The starting design is an antibody Fv modelled against a helix-turn-helix transcriptional regulator from Lactobacillales. Every structure here is computed, and each gain, loss or tie is likewise an estimate rather than a measurement.

Target sequence, possibly one domain of the full protein: MNKYRVAELRKKRGWTQEVLAEKANITVRTIQRIENGTDVSLDTLASISNALLVPVSELFERIDEEAKEVEIMDMSKTAYSTEI

Starting heavy and light chains: VH: EVQLQESGPSLVKPSQTLSLTCSVTGDSITNDDWSWIRKFPGNKLEYMGYISKNGNTYYHPSLKSRISITRDTSKNQYYLQLNSVTTEDTATYYCASFSGDVWGAGTTVTVSS VL: DIVLTQSPATLSVTPGDSVSLSCRASQSVDSELHWYQQKSHESPRLLIKYANELDSGIPSRFSGSGSGTDFTLSINSVETEDFGMYFCQQVYYNPLTFGGGTKLEIK

A model of the two together, with the target as the first chain:
């Protein structure tokens, strides 16, 4: 279910897992577990996204376009309901 | 099947360097990350640092100025060096795999004049 | 540094009792918490990894639960070989830190 782009984004910057761990202020083992697909809390993902300077949403693997479109529509419905 | 054994002096004088060896059998030290951990009198455990499979190190910030962890892959050993010891460094020292699933028996080091 | 507070400091029980040992972190460590047993004159023994994963070869009477800041090690029907020290360790933040321990002793 959760497949994270953490390894991709880290390697794009030329960072080792140790460098990302230091920048995120978490252990390298936690980075390794995340990159191997272990589910972690949103707080952990937020720490990593802040270290990578990307929104948390960029950490999620591309599921497919239909799933993304449904999620975007749900956000729009929530905003629309608030207006009404 | 993986086994770790600490070796080194049991008595070190203040201001000297503490040097310990961890001998690893049953696997190559290049296949895992390896830790040094110590237990003070009074049952307080402190994680000192590790050396990764790639040879990179991490050190506890309070020890960073005087600790060194190195390895010799040809001997399948990794080492702890702690400079400028004081009586507060008296402890039982353990080598362990990073995961904590394999530990050496521990070696007690007393720092005393 | 993350402070792990273990309670109680000492727990006196009779073999056959079921017990729970507490570990509280000063801030969330997600599920990145291990439990160790250390008997007299022995090295630490990994019991539970990542809050609730029983390590290989550990008896099923041991279990772990919790996440965030509050963690529990449970021992169902304590056996005589279970007496000793129990430590939690967080592996989320550097530096890695241990709790102060709980002594499990015979009443």
């Amino acid at each position: 279910m959760n497949k994270y782009r953490v390894a991709e984004l880290r390697k794009k910057r030329g960072w080792t897992q140790e460098v990302l761990a230091e920048k995120a202020n978490i252990t390298v083992r936690t980075i390794q577990r995340i990159e191997n697909g272990t589910d972690v809390s949103l707080d952990t993902l937020a720490s990593i996204s802040n270290a990578l300077l990307v929104p948390v949403s960029e950490l999620f693997e591309r599921i497919d376009e239909e799933a993304k479109e449904v999620e975007i529509m749900d956000m729009s419905k929530t905003a629309y309901s608030t207006e009404i | 099947e993986v086994q770790l054994q600490e070796s080194g002096p049991s008595l070190v004088k203040p201001s000297q360097t503490l040097s310990l060896t961890c001998s690893v059998t049953g696997d190559s030290i290049t296949n895992d990350d390896w830790s040094w951990i110590r237990k003070f009198p009074g049952n307080k455990l402190e994680y000192m640092g590790y050396i990764s499979k790639n040879g990179n190190t991490y050190y506890h910030p309070s020890l960073k100025s005087r600790i060194s962890i190195t390895r010799d892959t040809s001997k399948n050993q990794y080492y702890l060096q702690l400079n400028s010891v004081t009586t507060e460094d008296t402890a039982t020292y353990y080598c362990a795999s990073f995961s904590g699933d394999v530990w050496g028996a521990g070696t007690t080091v007393t720092v005393s004049s | 540094d993350i402070v792990l507070t273990q309670s109680p400091a000492t727990l006196s029980v009779t073999p056959g009792d079921s017990v729970s040992l507490s570990c509280r972190a000063s801030q969330s460590v997600d599920s990145e918490l291990h439990w160790y047993q250390q008997k007299s004159h022995e090295s630490p023994r990994l019991l539970i990894k990542y809050a609730n994963e029983l390590d290989s070869g550990i008896p099923s009477r041991f279990s772990g639960s919790g996440s965030g800041t509050d963690f529990t090690l449970s021992i169902n029907s304590v056996e005589t070989e279970d007496f000793g020290m129990y430590f939690c360790q967080q592996v989320y933040y550097n530096p890695l830190t241990f709790g102060g321990g709980t002594k499990l002793e015979i009443k």

Numbering runs sequentially along each chain. Binder residues are marked heavy or light.

The light chain makes most of the contacts. Along a target loop, light Y93 rests on N25, light L96 rests on T27, and the backbones of light V91 and light Y92 hydrogen-bond to T27. Light Y92 also lies against target I26, T30 and T44, with a hydrogen bond to T44. Light D30 hydrogen-bonds to target S41 and T44, and light E32 to target T30.

Two helical arginines of the target are also engaged. R33 meets light E32 through a salt bridge and light Y50 through packing, while R29 pairs in the same ways with heavy D33 and heavy F98. Each step makes a swap in the current lead, which at first is this design.

Step 1. Which tag fits the light D30T variant: better, worse or tie?

Prediction: Worse. In CDR-L1, the aspartate hydrogen-bonds to target T44 and to both the side chain and backbone of target S41. With threonine, the complex cannot be modelled with confidence. A neutral, branched side chain probably cannot replace a carboxylate among these hydrogen-bond donors.

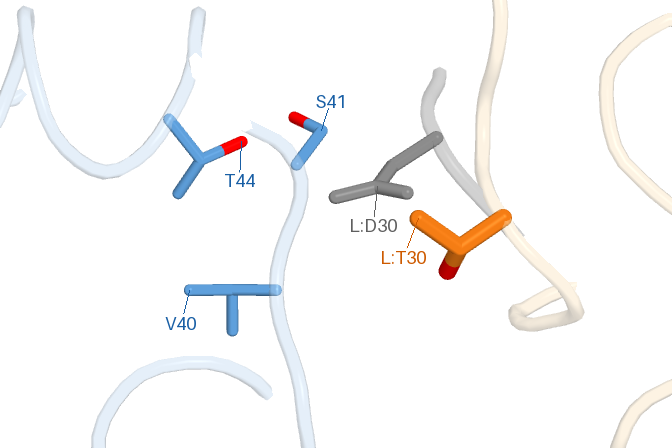
Light D30T near target V40, S41 and T44, with the old side chain gray, the new one orange and target residues blue. In every panel, a dashed line is a polar contact in that particular model; only those that persist from model to model count as bonds in the text.

Step 2. Is heavy Y50R a neutral change as far as binding goes?

Prediction: No, it's detrimental. This CDR-H2 tyrosine only grazes target E18 and V28. Arginine could in principle pair with E18, but the variant has no reliable placement on the target, so the cause of the loss is unclear.

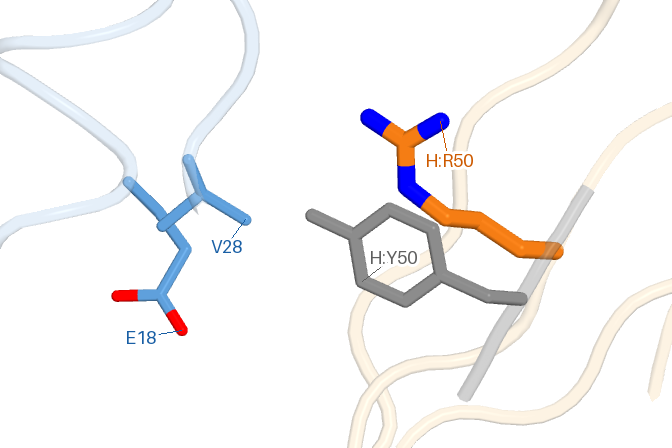
Heavy Y50R near target E18 and V28.

Step 3. Is light E32H likely to hurt the interaction with the target?

Prediction: Yes, it likely hurts. The CDR-L1 glutamate serves both target T30, by a hydrogen bond, and target R33, by a salt bridge. The histidine variant's binding geometry is uncertain. Histidine has no negative charge to offer the arginine, which may account for the drop.

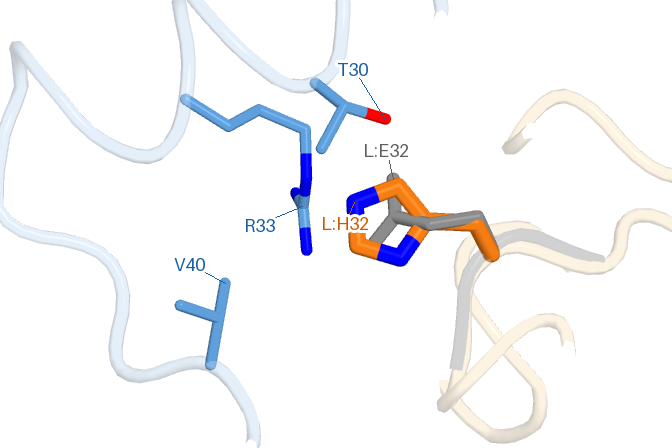
Light E32H, overlaid on the earlier design's pose, with target T30, R33 and V40.

Step 4. How should light D30N rank against the current lead?

Prediction: Below it. Asparagine is almost the same shape as aspartate, yet the bonds to target S41 and T44 give way to a complex with no dependable arrangement. This suggests that the site needs the charged carboxylate as well as the right size.

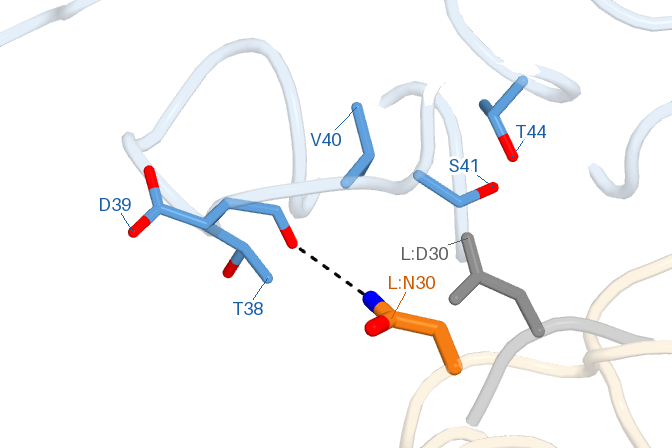
Light D30N with target T38, D39, V40, S41 and T44.

Step 5. Is heavy S99D best tagged better, worse or tie?

Prediction: Better, by a large margin. The CDR-H3 serine hardly reaches target R29, whereas aspartate forms a salt bridge with it. The arginine's positively charged head is broad enough to take another acidic partner alongside heavy D33, the likely source of the gain. The swap is kept in the current lead.

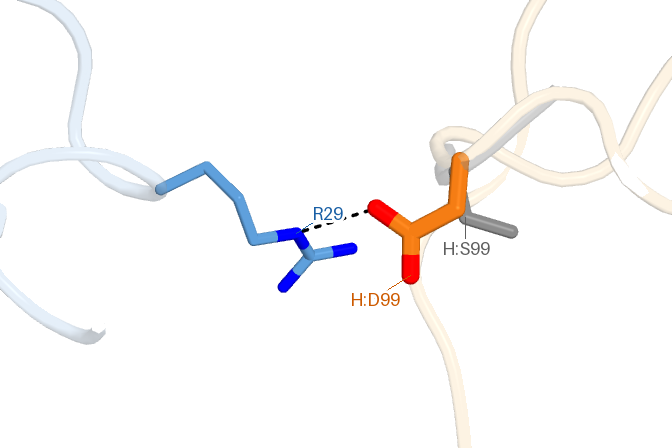
Heavy S99D beside target R29.

Step 6. As far as binding goes, is light D30Q neutral?

Prediction: No, it's detrimental. Glutamine keeps a hydrogen bond to target S41 but loses the bonds to that residue's backbone and to target T44. Light E32 also lets go of target T30. Heavy Y50 gains packing on target V28, and heavy S52 and N56 on target E18, but these contacts apparently cannot make up for the lost polar network.

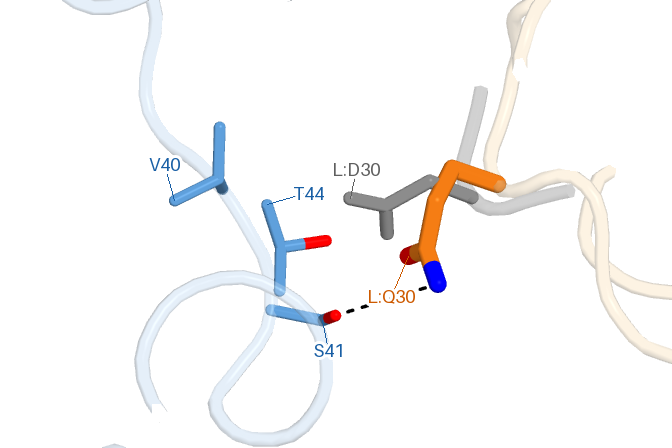
Light D30Q near target V40, S41 and T44.

Step 7. Would heavy D33N be expected to hurt the interaction?

Prediction: Yes, it probably would. The CDR-H1 aspartate forms a salt bridge with target R29, while asparagine merely brushes target V28 and R29. Since the shape hardly changes, the missing charge is the likely cause, even with heavy D99 present.

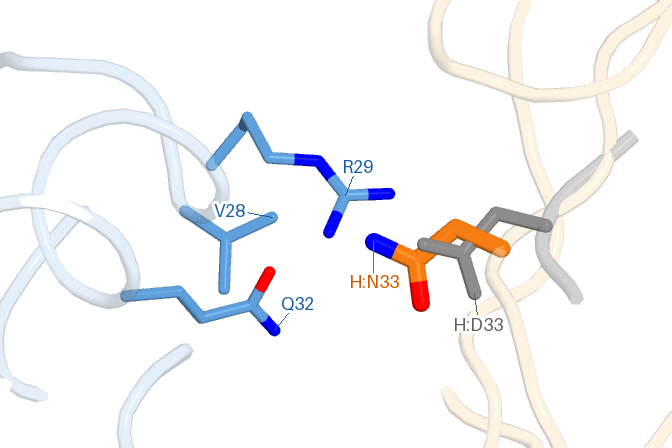
Heavy D33N with target V28, R29 and Q32.

Step 8. Where does light D30I rank against the current lead?

Prediction: Far below it. Isoleucine's side chain cannot hydrogen-bond, and it only skims target S41 and T44, where aspartate bonds to both. The link from light E32 to target T30 goes too. New packing, of heavy Y50 on target V28 and light N94 on target T27, seems a poor exchange.

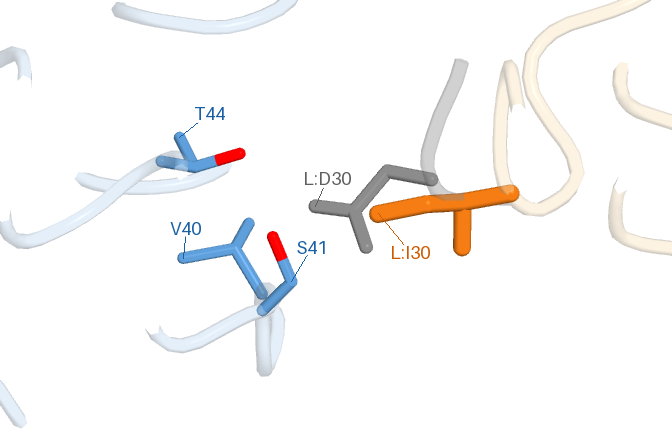
Light D30I near target V40, S41 and T44.

Step 9. Better, worse or tie: which describes light Y50F?

Prediction: Worse. Both rings lie against target R33 from CDR-L2, so the contacts do not explain the difference. Tyrosine's hydroxyl may suit the polar surroundings of an arginine, though no specific bond shows this.

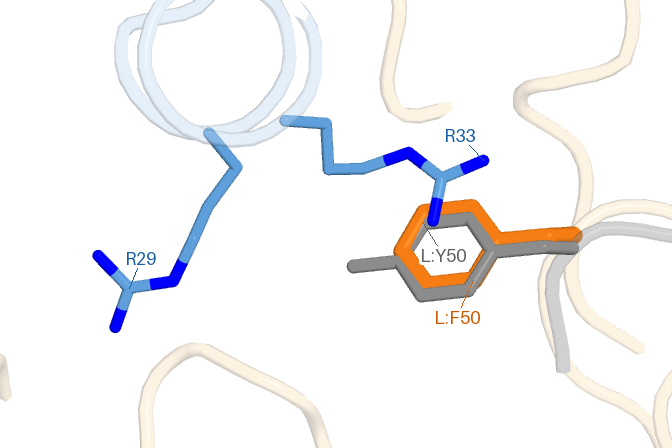
Light Y50F with target R29 and R33.

Step 10. Does heavy D99N count as a neutral change for binding?

Prediction: No, it's strongly detrimental. The salt bridge to target R29 dwindles to a glancing contact. Asparagine and the original serine are both polar but uncharged, and both fall well short of aspartate, which points to charge as the key property here.

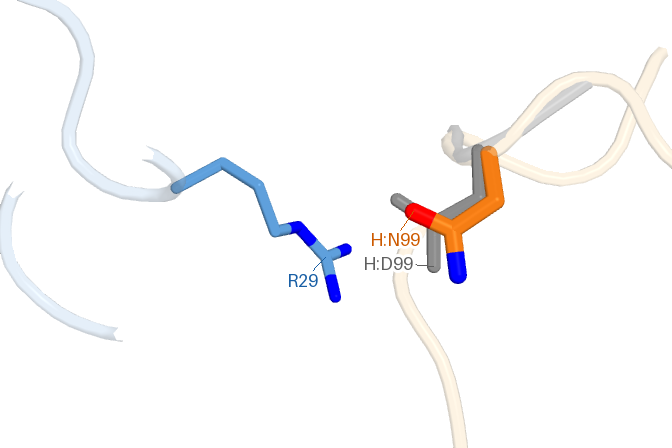
Heavy D99N beside target R29.

Step 11. Is the interaction likely to suffer from light L96I?

Prediction: Yes, it likely suffers. In the current lead this CDR-L3 leucine only just meets target T27. Isoleucine sits more closely against it, but light E32 loses its hydrogen bond to target T30. Moving the side chain's branch may shift the fit at the expense of that bond.

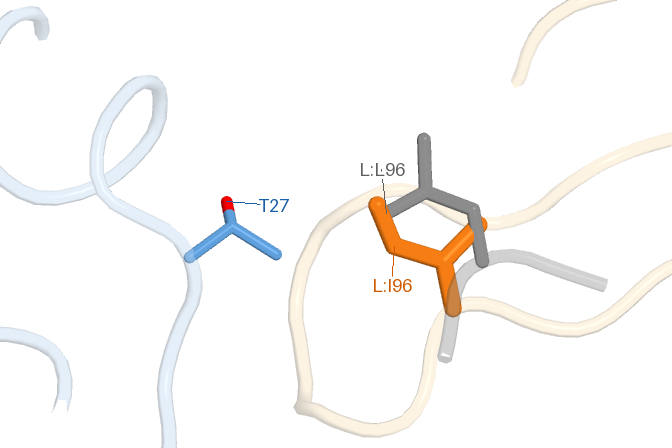
Light L96I beside target T27.

Step 12. How should heavy N54K be ranked against the current lead?

Prediction: Above it. The CDR-H2 asparagine is in faint contact with target E18, and lysine makes no lasting target contact, so direct contacts do not account for the gain. Longer-range attraction to the glutamate is one possibility. The swap joins heavy S99D in the current lead.

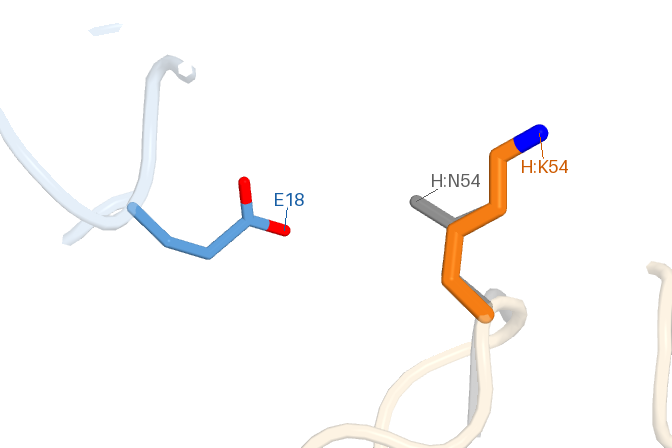
Heavy N54K near target E18.

Step 13. Which tag suits light V91E: better, worse or tie?

Prediction: Tie. The CDR-L3 hydrogen bond to target T27 comes from the backbone and survives the swap. Glutamate adds packing against target R29 without forming a salt bridge, while light E32 loses its bond to target T30. These effects may roughly cancel, and valine stays.

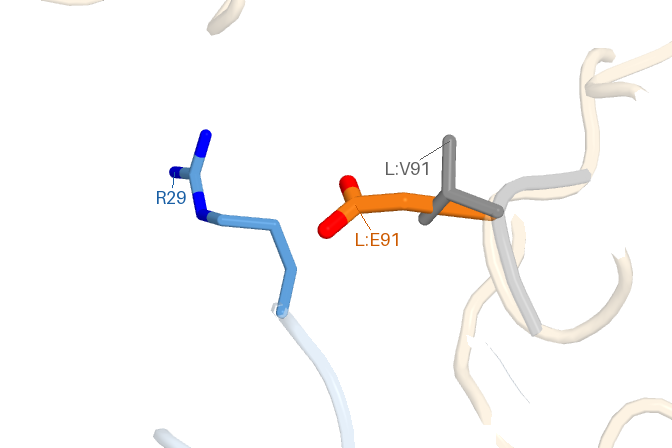
Light V91E beside target R29.

Step 14. Is heavy F98Y neutral where binding is concerned?

Prediction: No, it's beneficial. Either ring in CDR-H3 rests against target R29, so the contacts leave the gain unexplained. As at light position 50, the more polar ring may be a better neighbour for arginine. The current lead takes on this swap as well.

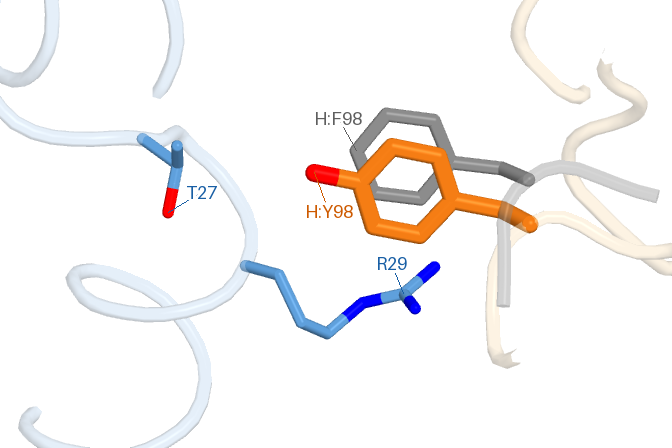
Heavy F98Y with target T27 and R29.

Step 15. Is light D30W likely to hurt the interaction?

Prediction: Yes, severely. Tryptophan leans on target S41 but gives up aspartate's hydrogen bonds and its packing on target V40. Light E32 loses its bond to target T30, and light Y50 comes off target R33. Meanwhile heavy Y50 settles on target E18 and V28, and heavy S52 hydrogen-bonds to E18. The bulky ring may tilt the antibody toward its heavy side, compounding the loss of the carboxylate.

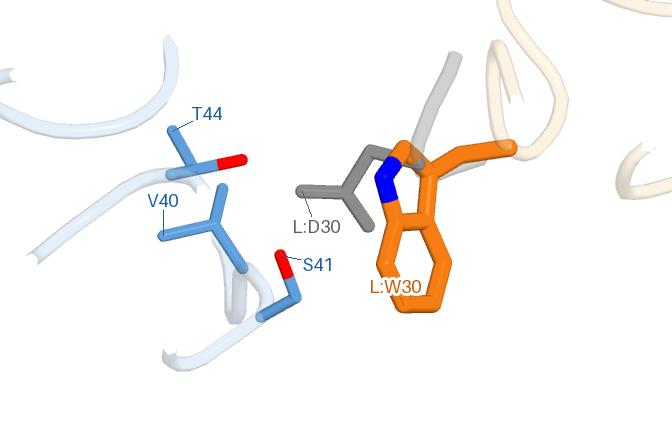
Light D30W near target V40, S41 and T44.

Step 16. Where should light N52S be placed relative to the current lead?

Prediction: Level with it. Neither asparagine nor serine at this CDR-L2 position stays in touch with the target, so there is probably little to gain or lose. Asparagine is retained.

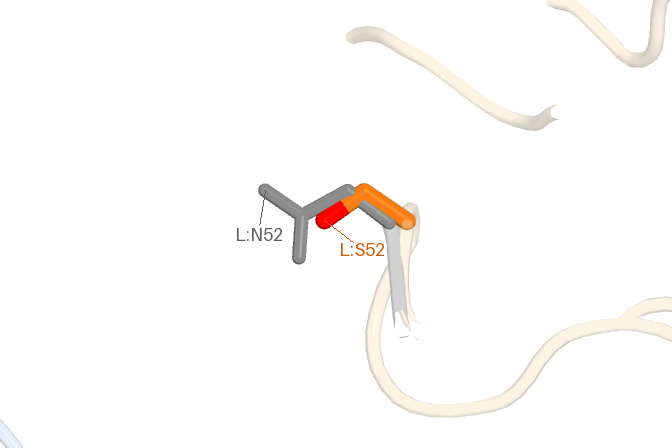
Light N52S, with no target residue close enough to be drawn.

Step 17. Should light E53W be tagged better, worse or tie?

Prediction: Worse. The CDR-L2 glutamate sits at the fringe of target R33, and tryptophan finds no persistent target contact. So faint a contact explains little, but removing a negative charge near the arginine may weaken their attraction.

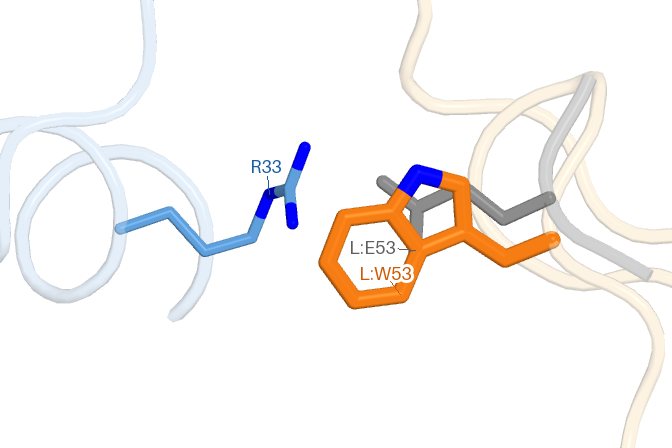
Light E53W near target R33.

The best design overall carries heavy N54K+F98Y+S99D and an unchanged light chain. It is predicted to bind far better than the starting design, with a confidently modelled interface.

Final heavy and light chains: VH: EVQLQESGPSLVKPSQTLSLTCSVTGDSITNDDWSWIRKFPGNKLEYMGYISKKGNTYYHPSLKSRISITRDTSKNQYYLQLNSVTTEDTATYYCASYDGDVWGAGTTVTVSS VL: DIVLTQSPATLSVTPGDSVSLSCRASQSVDSELHWYQQKSHESPRLLIKYANELDSGIPSRFSGSGSGTDFTLSINSVETEDFGMYFCQQVYYNPLTFGGGTKLEIK

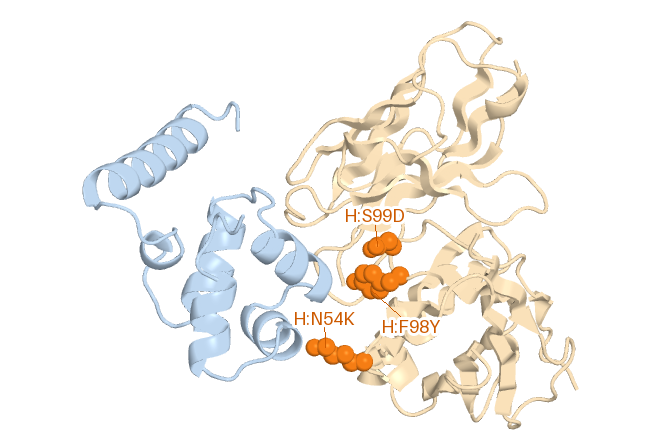
The whole final complex, with the target pale blue, the binder pale orange and the side chains that differ from the start as orange spheres.

For this target, the predictions favor giving each of the two arginines both negative charge and a tyrosine ring. Target R29 takes salt bridges from heavy D33 and D99 and packing from heavy Y98. Target R33 takes a salt bridge from light E32 and packing from light Y50, with light E53 preferred nearby. The neutral replacements tried for these acids all score as predicted losses, and phenylalanine trails tyrosine at both ring positions.

At target S41 and T44, the predictions favor aspartate at light position 30 over every alternative tried, whether polar, aliphatic or aromatic. The target loop from N25 to T27 is held by light V91, Y92 and Y93, although the two tyrosines are untested. Near target E18, lysine is favored at heavy position 54 but arginine is disfavored at heavy position 50, so positive charge is no general recipe there.

The predictions argue against trading salt bridges or hydrogen bonds for extra packing, and against assuming that a lookalike side chain is safe.